# A nanobody against a RelE family toxin

A phenylalanine on one of its helices marks the binding site of this type II toxin-antitoxin system RelE family toxin from Methanoregula. Around it lie other hydrophobic residues, charged side chains and the edge of a strand. All structures and binding effects described here are computed; none is measured in a laboratory.

The target sequence: MTYTIVANPEVEATFGKMAKKDVARFGQIIKKLQELGENPAIGKPLHRPMQGLRRVHIGHFILTYKFEKKKGLITLVDYAHHDEAYS

The starting nanobody, numbered sequentially rather than by an antibody scheme: QVQLVESGGGLVQPGGSLRLSCAASGISIVLSNLGWYRQAPGKQRELVARSNPLGDTTYADSVKGRFTISRDNDKSTVYLQMNSLKPEDTAVYYCNIGTVASRSEDDAISWGQGTQVTVSS

Folding the sequences together gives this model.
Amino acid sequence: MTYTIVANPEVEATFGKMAKKDVARFGQIIKKLQELGENPAIGKPLHRPMQGLRRVHIGHFILTYKFEKKKGLITLVDYAHHDEAYS
Amino acid sequence: QVQLVESGGGLVQPGGSLRLSCAASGISIVLSNLGWYRQAPGKQRELVARSNPLGDTTYADSVKGRFTISRDNDKSTVYLQMNSLKPEDTAVYYCNIGTVASRSEDDAISWGQGTQVTVSS
Repeated sequence: MTYTIVANPEVEATFGKMAKKDVARFGQIIKKLQELGENPAIGKPLHRPMQGLRRVHIGHFILTYKFEKKKGLITLVDYAHHDEAYS
Repeated sequence: QVQLVESGGGLVQPGGSLRLSCAASGISIVLSNLGWYRQAPGKQRELVARSNPLGDTTYADSVKGRFTISRDNDKSTVYLQMNSLKPEDTAVYYCNIGTVASRSEDDAISWGQGTQVTVSS
């Protein structure tokens, strides 16, 4: 079953800019999203206080998302450089 | 809820042009596979044009060089520019949206209600 992927507005805006300004990085993101849509469980599950979220790496960036198996839906919650996640 | 609304159809003479629009709500088109299809009376619905998020496009042989699919992510709108129209292009035109994760075949999440294009001599 292939999941539908939606993004919160901030992530959508970031990806929209990237689609024009950085085609190579956007291609990496699309490839990962295609993988997630077939198997959203591949990301590392997060613990308290972020239970229900998962993370995957895309180069030096971290994509945070959740999925709802009953709805067949993945929601992209955050996309941030790895360094900002550790600041 | 994904909703698609097509517009821009109408009556045009052969050789004329039309621009179809498809306004999307409830989904990001930045991450979407987008398509235009058409169905003439008594015929099967057929692919006209497809675009993926990376800008790769595919066209039916019958429309290559005459039709152009495009998108405006800021307006969540998909377009079909139709030039050098022929009577054979007469059909109801539908847009669709598929998730970026769908296979190369069109797995539509949603379809519009359609807009009529009539090319009459």

That phenylalanine is the target's F26, with F15, I30 and L33 nearby. The binder's CDR1 and CDR2 cover this helical face, while CDR3 reaches the target's N-terminal strand. Each step alters the working design, the best so far, and is compared with it.

## The helical face and the neighboring strand

The first step changes V to L at position 30 in CDR1, where valine rests against the target's F15 and G16. The likely effect is that binding gets stronger, and the change is kept. Leucine also reaches the target's E12 and F26. Its longer side chain probably fills the space between the helices better, outweighing the loss of a hydrogen bond from the binder's T99 to the target's I5 backbone.

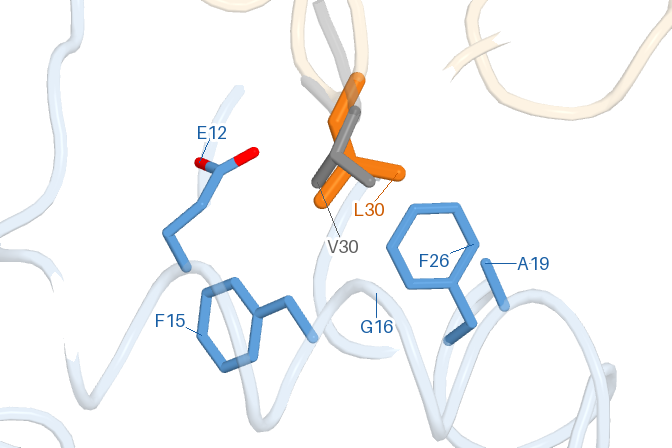
V to L at position 30, with the old side chain gray, the new one orange and the target's E12, F15, G16, A19 and F26 blue. Throughout, dashed lines are the polar contacts of just the one model drawn; the text goes by what most predictions agree on, which may be fewer bonds.

Next comes I to T at position 109 in CDR3, where isoleucine lies on the target's T4. In the prediction, it seems that this change is unfavorable to binding. Threonine touches the target's T2 instead, and is perhaps too small and polar to cover T4.

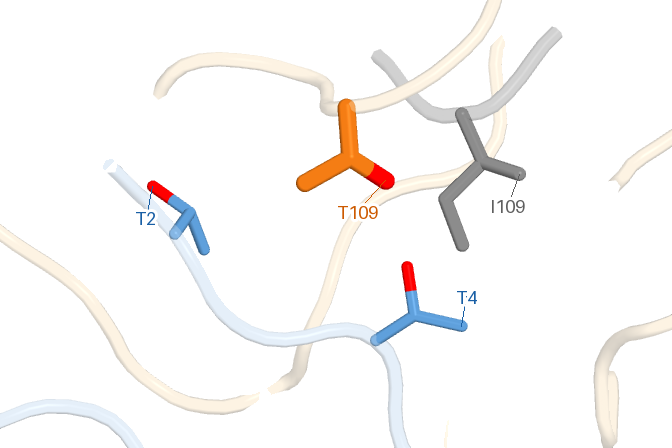
I to T at position 109, with the target's T2 and T4.

The following step pairs L to V at position 30 with A to P at position 108. The leucine spans the target's E12, F15, G16 and F26; the alanine has no lasting contact. In this model, the pair appears to leave the binder worse at binding the target. Valine retains only F26, proline finds no partner, and the binder's A101 shifts from the target's Q34 and G37 to I5. Undoing the leucine plausibly explains the loss, though proline may contribute.

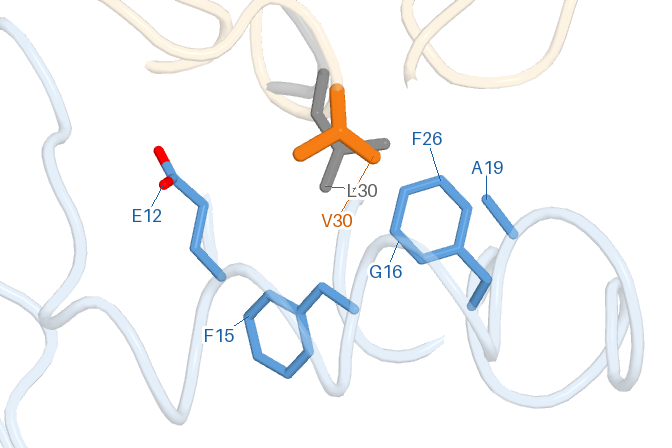
L to V at position 30, with the target's E12, F15, G16, A19 and F26.

Another step changes I to F at position 109, putting a ring where isoleucine meets the target's T4. Taken on its own, this appears to disfavor predicted binding. Phenylalanine still meets T4, so the contacts leave the result unexplained. A branched aliphatic group may simply fit the strand better.

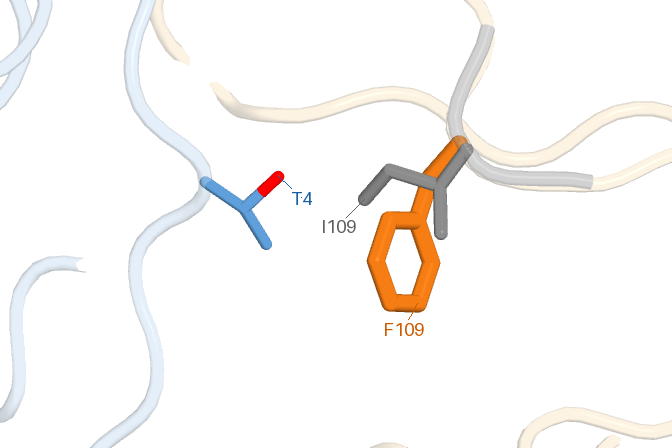
I to F at position 109, with the target's T4.

## The strand edge and the CDR3 loop

S to Q at position 32 in CDR1 arrives with S to A at position 102 in CDR3. S32 has no regular partner, and S102 grazes the target's T2. Predicted affinity turns out higher, and both changes join the working design. Q32 hydrogen-bonds to the backbone of the target's I5, A102 makes no lasting contact, and the binder's I27 gains the target's V6. A longer amide reaching the strand edge is an attractive explanation, but neither change is tested alone.

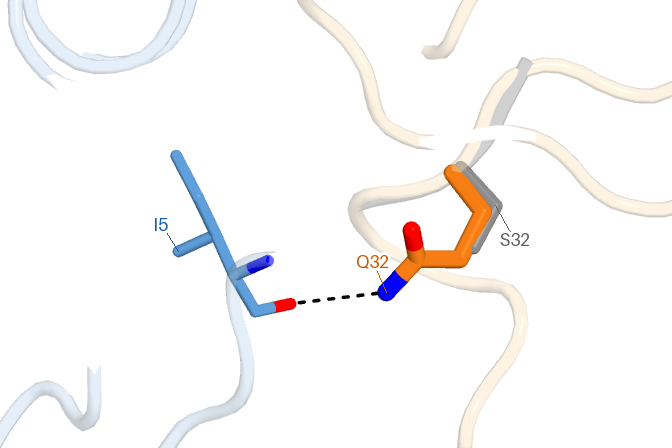
S to Q at position 32, with the target's I5.

The next change is D to M at position 107 in CDR3, where aspartate only brushes the target's T2. Think of it as a large downgrade to predicted binding. Methionine settles against T2, while the binder's A101 loses that residue and V100 trades the target's Q34 for I5. A long nonpolar side chain here may disturb the seating of the loop.

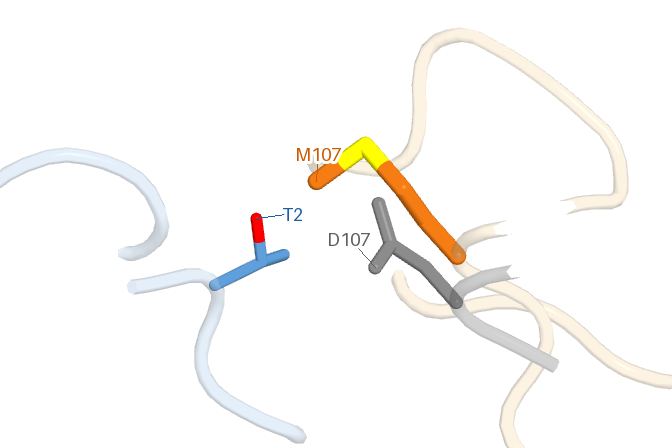
D to M at position 107, with the target's T2.

Then comes A to R at position 101, whose methyl group sits among the target's T2, Q34 and G37. The likely effect is that binding gets much weaker. Arginine forms a salt bridge with the target's E38 and a hydrogen bond to T2, but leaves Q34 and G37. The binder's T99 also loses its hydrogen bond to the target's Y3 backbone, and V100 loses the target's L33. The bulk probably costs more in fit than the polar bonds repay.

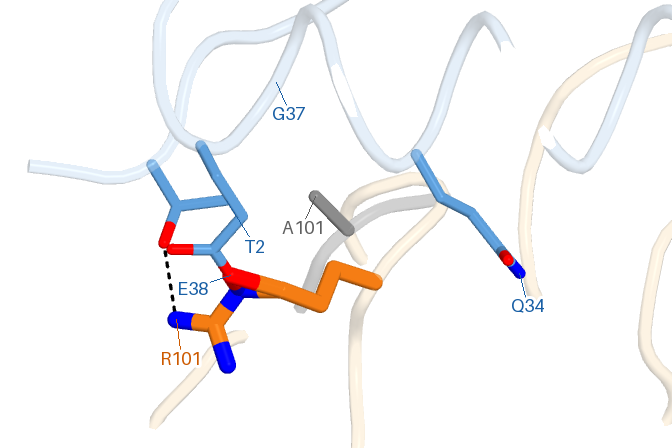
A to R at position 101, with the target's T2, Q34, G37 and E38.

One step combines I to G at position 27 with L to V at position 30. The isoleucine leans on the target's V6, and the leucine covers its E12, F15, G16 and F26. It seems that this pair is strongly unfavorable to modelled binding. Glycine gives up V6, valine gives up E12, and the binder's S28 loses its hydrogen bond to E12. Trimming both side chains probably loosens CDR1, though their shares cannot be separated.

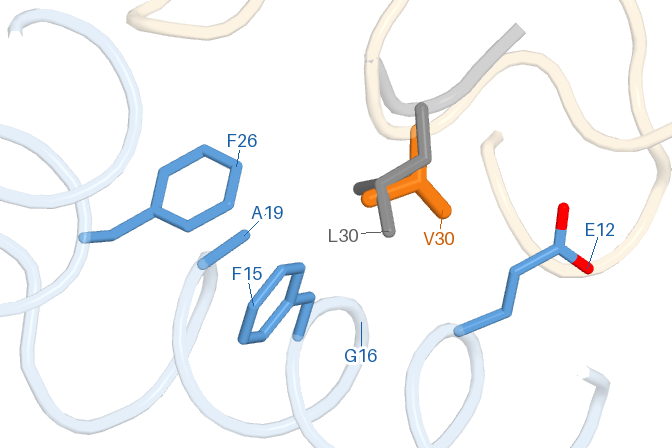
L to V at position 30, with the target's E12, F15, G16, A19 and F26.

The change D to E at position 107 lengthens the acid that skims the target's T2. In this model, it appears to leave the binder no better or worse at binding, and aspartate stays. Glutamate lies against T2 and hydrogen-bonds to it. A bond near the chain's end may gain little over bonding with water.

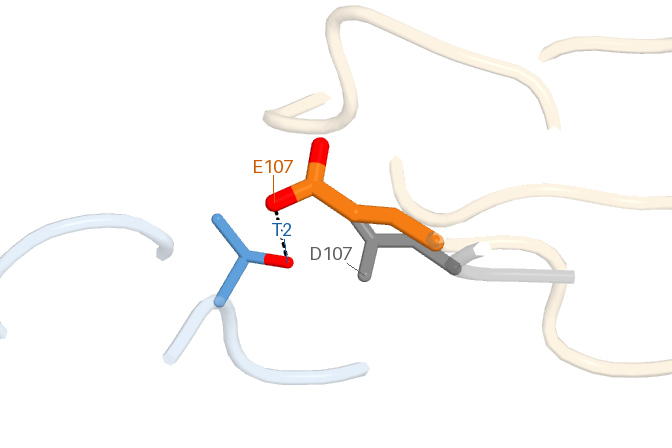
D to E at position 107, with the target's T2.

R to K at position 103 alters the binder's side of a salt bridge with the target's E38. Taken on its own, it appears to be binding-neutral in the prediction, and arginine stays. Lysine makes the same bridge, which suggests that either positive group serves.

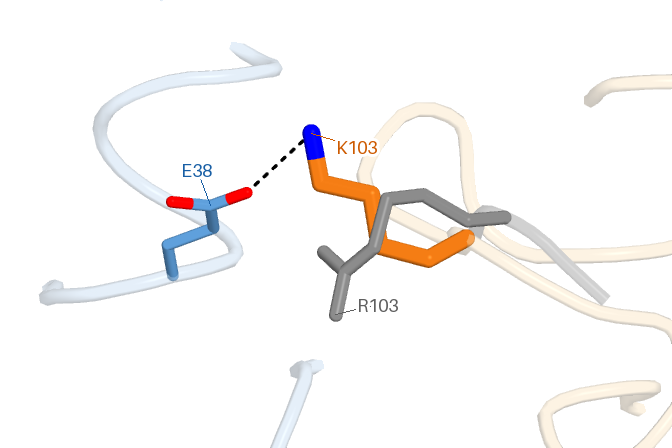
R to K at position 103, with the target's E38.

## CDR1 and CDR3 across the site

This step makes four changes: L to S at position 30, L to F at position 31, A to S at position 101 and R to V at position 103. On the target, L30 covers E12, F15, G16 and F26; L31 meets F15, F26 and L33; A101 touches T2, Q34 and G37; and R103 pairs with E38. Predicted affinity turns out far lower. Both serines make only glancing contact, and valine cannot form the salt bridge. F31 keeps the target's F15 and L33 but exchanges F26 for I5, V6 and A7. The losses probably add up, and no single change can be blamed.

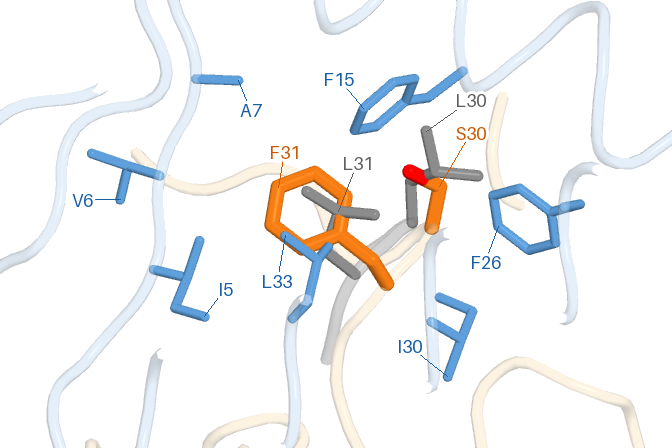
L to F at position 31 and L to S at position 30, with the target's I5, V6, A7, F15, F26, I30 and L33.

With D to Y at position 107, a ring replaces the acid at the fringe of the target's T2. Think of this as a downgrade to expected binding. Tyrosine rests on T2 and, as with methionine, the binder's A101 loses that contact. Bulky, uncharged residues here may compete with A101 for space.

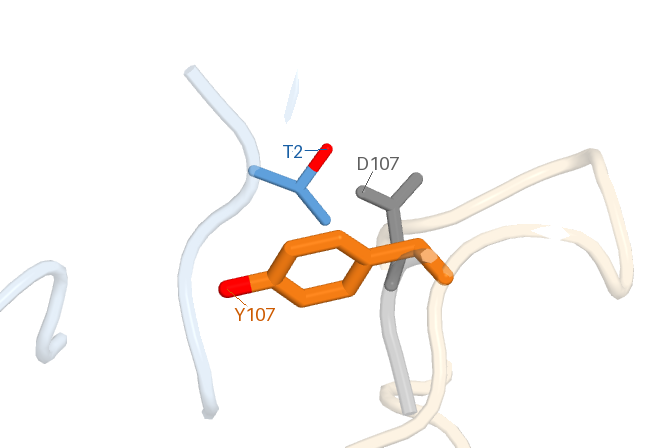
D to Y at position 107, with the target's T2.

L to A at position 30 shortens the side chain lying across the target's E12, F15, G16 and F26. The likely effect is that binding gets much weaker. Alanine only grazes F26. As the sole change, it gives good evidence that leucine's nonpolar bulk matters between these helices.

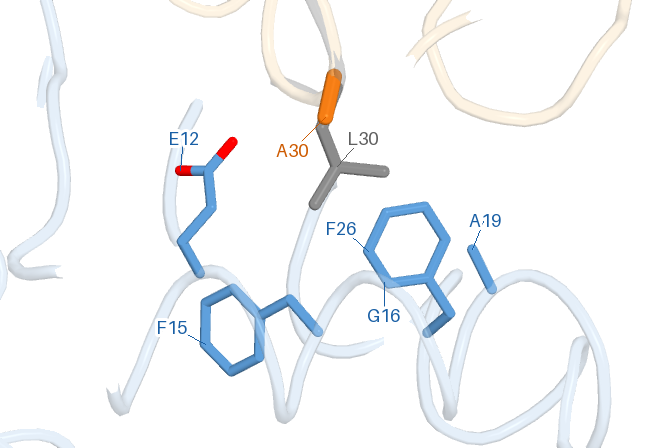
L to A at position 30, with the target's E12, F15, G16, A19 and F26.

Another step brings S to N at position 28, L to S at position 30, T to D at position 99 and D to L at position 107. S28 hydrogen-bonds to the target's E12, L30 covers the helical face, T99 bonds to the target's Y3 backbone, and D107 brushes its T2. It seems that this set is strongly unfavorable to predicted binding. The complex is too uncertain for new contacts to be read. Losing L30 is a reasonable suspect, but the other changes remain candidates.

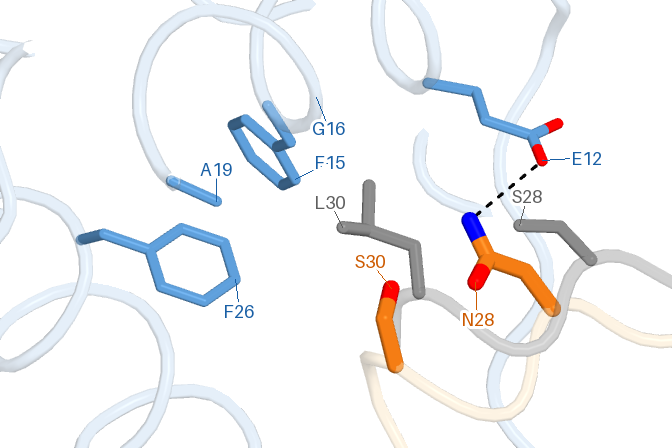
L to S at position 30 and S to N at position 28, with the target's E12, F15, G16, A19 and F26.

L to I at position 31 reshapes the side chain that meets the target's F15, F26 and L33. In this model, it appears to leave binding about where it was, and leucine stays. Isoleucine keeps L33 and trades the phenylalanines for the target's I5 and I30. One hydrophobic contact apparently substitutes for another.

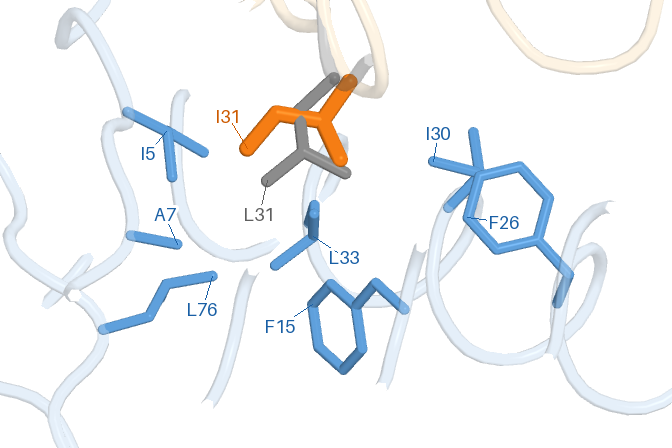
L to I at position 31, with the target's I5, A7, F15, F26, I30, L33 and L76.

## CDR3 and the target's N-terminus

The next step combines G to L at position 98, T to G at position 99, R to K at position 103 and D to E at position 107. G98 has no regular partner, T99 lies against the target's Y3 and bonds to its backbone, R103 pairs with its E38, and D107 skims its T2. Taken together, the changes appear to favor predicted binding, and all are carried forward.

Neither L98 nor G99 holds a contact with the target. K103 keeps the salt bridge, E107 hydrogen-bonds to both the backbone and side chain of T2, and the binder's V100 moves from the target's Q34 to I5. Since K103 and E107 are each neutral alone, the gain may come from positions 98 and 99 reshaping the loop, or from the combination.

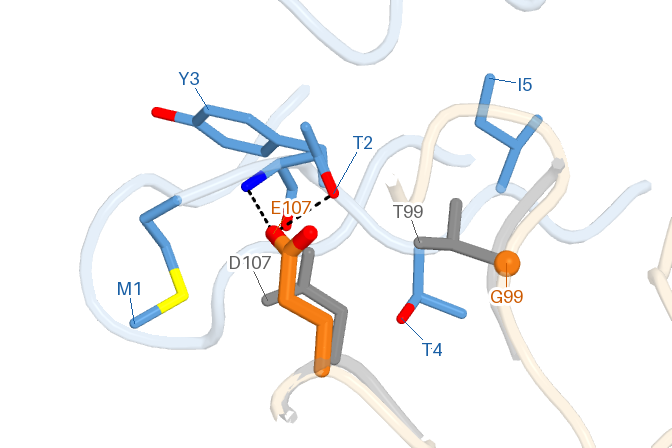
T to G at position 99 and D to E at position 107, with the target's M1, T2, Y3, T4 and I5.

A to L at position 102 enlarges a residue that just reaches the target's T2. Computed affinity turns out lower. Leucine finds no lasting partner. The binder's V100 gains a backbone hydrogen bond to the target's Q34, but A101 loses the target's T2 and G37, and E107 loses its bond to the T2 backbone. The cost seems to be indirect, through a shift of the loop.

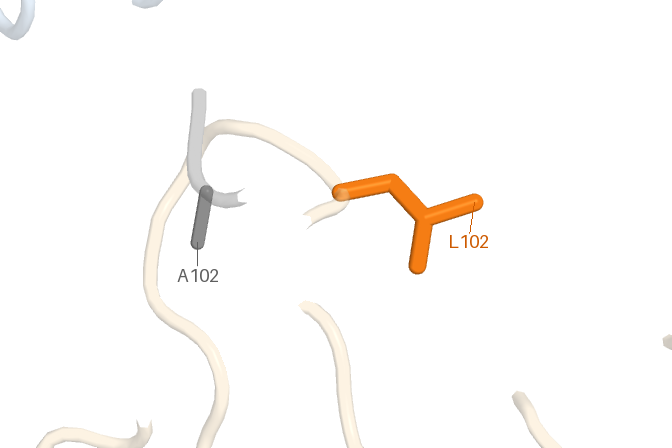
A to L at position 102, with the old binder laid onto the new pose and no target residue near enough to draw.

## CDR1 against the helices

L to P at position 30 places a ring-bound residue where leucine spans the target's E12, F15, G16 and F26. Think of it as a large downgrade to predicted binding. Proline only brushes E12, and a salt bridge between the binder's framework D74 and the target's K20 disappears. Proline probably lacks the reach, and may also distort the loop.

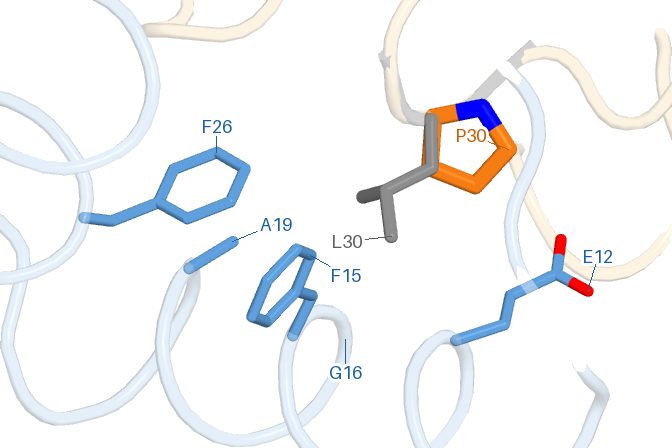
L to P at position 30, with the target's E12, F15, G16, A19 and F26.

A further step joins I to P at position 27, L to P at position 30, L to Y at position 31 and I to V at position 109. On the target, I27 touches V6, L30 covers the helical face, L31 meets F15, F26 and L33, and I109 lies on T4. The likely effect is that binding gets much weaker. Y31 adds the target's I5 and a hydrogen bond to its E12, P27 moves to its T4, and V109 touches its T2 and T4. P30 makes only faint contact, and the bridge to the target's K20 is again lost. The proline at 30, damaging by itself, could account for the result.

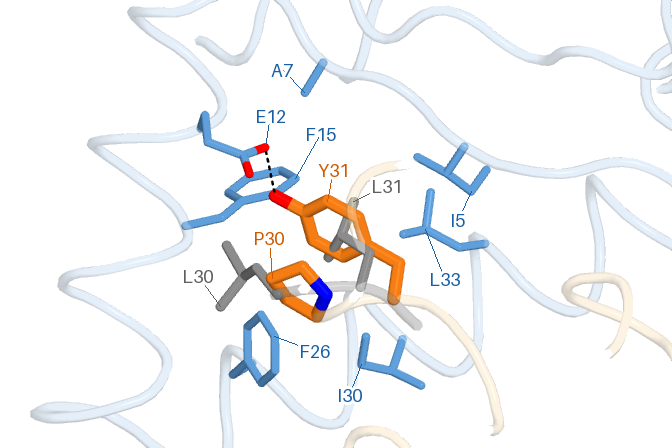
L to Y at position 31 and L to P at position 30, with the target's I5, A7, E12, F15, F26, I30 and L33.

## What the target asks of a binder

The best design carries L30, Q32, L98, G99, A102, K103 and E107. It is predicted to bind far better than the starting nanobody, with a confidently modelled interface.

Its sequence: QVQLVESGGGLVQPGGSLRLSCAASGISILLQNLGWYRQAPGKQRELVARSNPLGDTTYADSVKGRFTISRDNDKSTVYLQMNSLKPEDTAVYYCNILGVAAKSEDEAISWGQGTQVTVSS

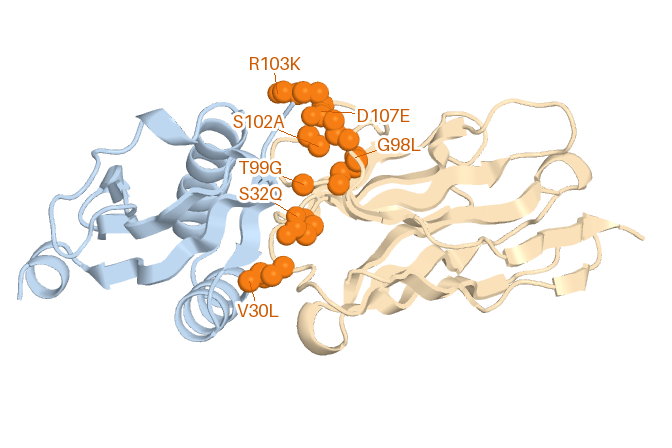
The final complex, with the target pale blue, the binder pale orange and the side chains that differ from the start as orange spheres.

The predictions favor a hydrophobic center. Leucine at binder position 30, over the target's F15 and F26, is the clearest preference, and position 31 accepts leucine or isoleucine. The binder's P53, L54 and V100, never varied, complete the cover around the target's I30. Along the strand, isoleucine suits position 109, and the best design has I27 on the target's V6 and Q32 bonded to its I5 backbone.

At the rim, the predictions favor a positive residue at 103 facing the target's E38, an acid at 107 beside its T2, and small residues at 101 and 102. The binder's S28 and D74 supply polar links to the target's E12 and K20. The computed results argue against shortening position 30 or placing proline there, against threonine or phenylalanine at 109, and against bulky replacements at 101 and 102 or methionine or tyrosine at 107. A new contact in CDR3 is a poor bargain when its neighbors lose theirs.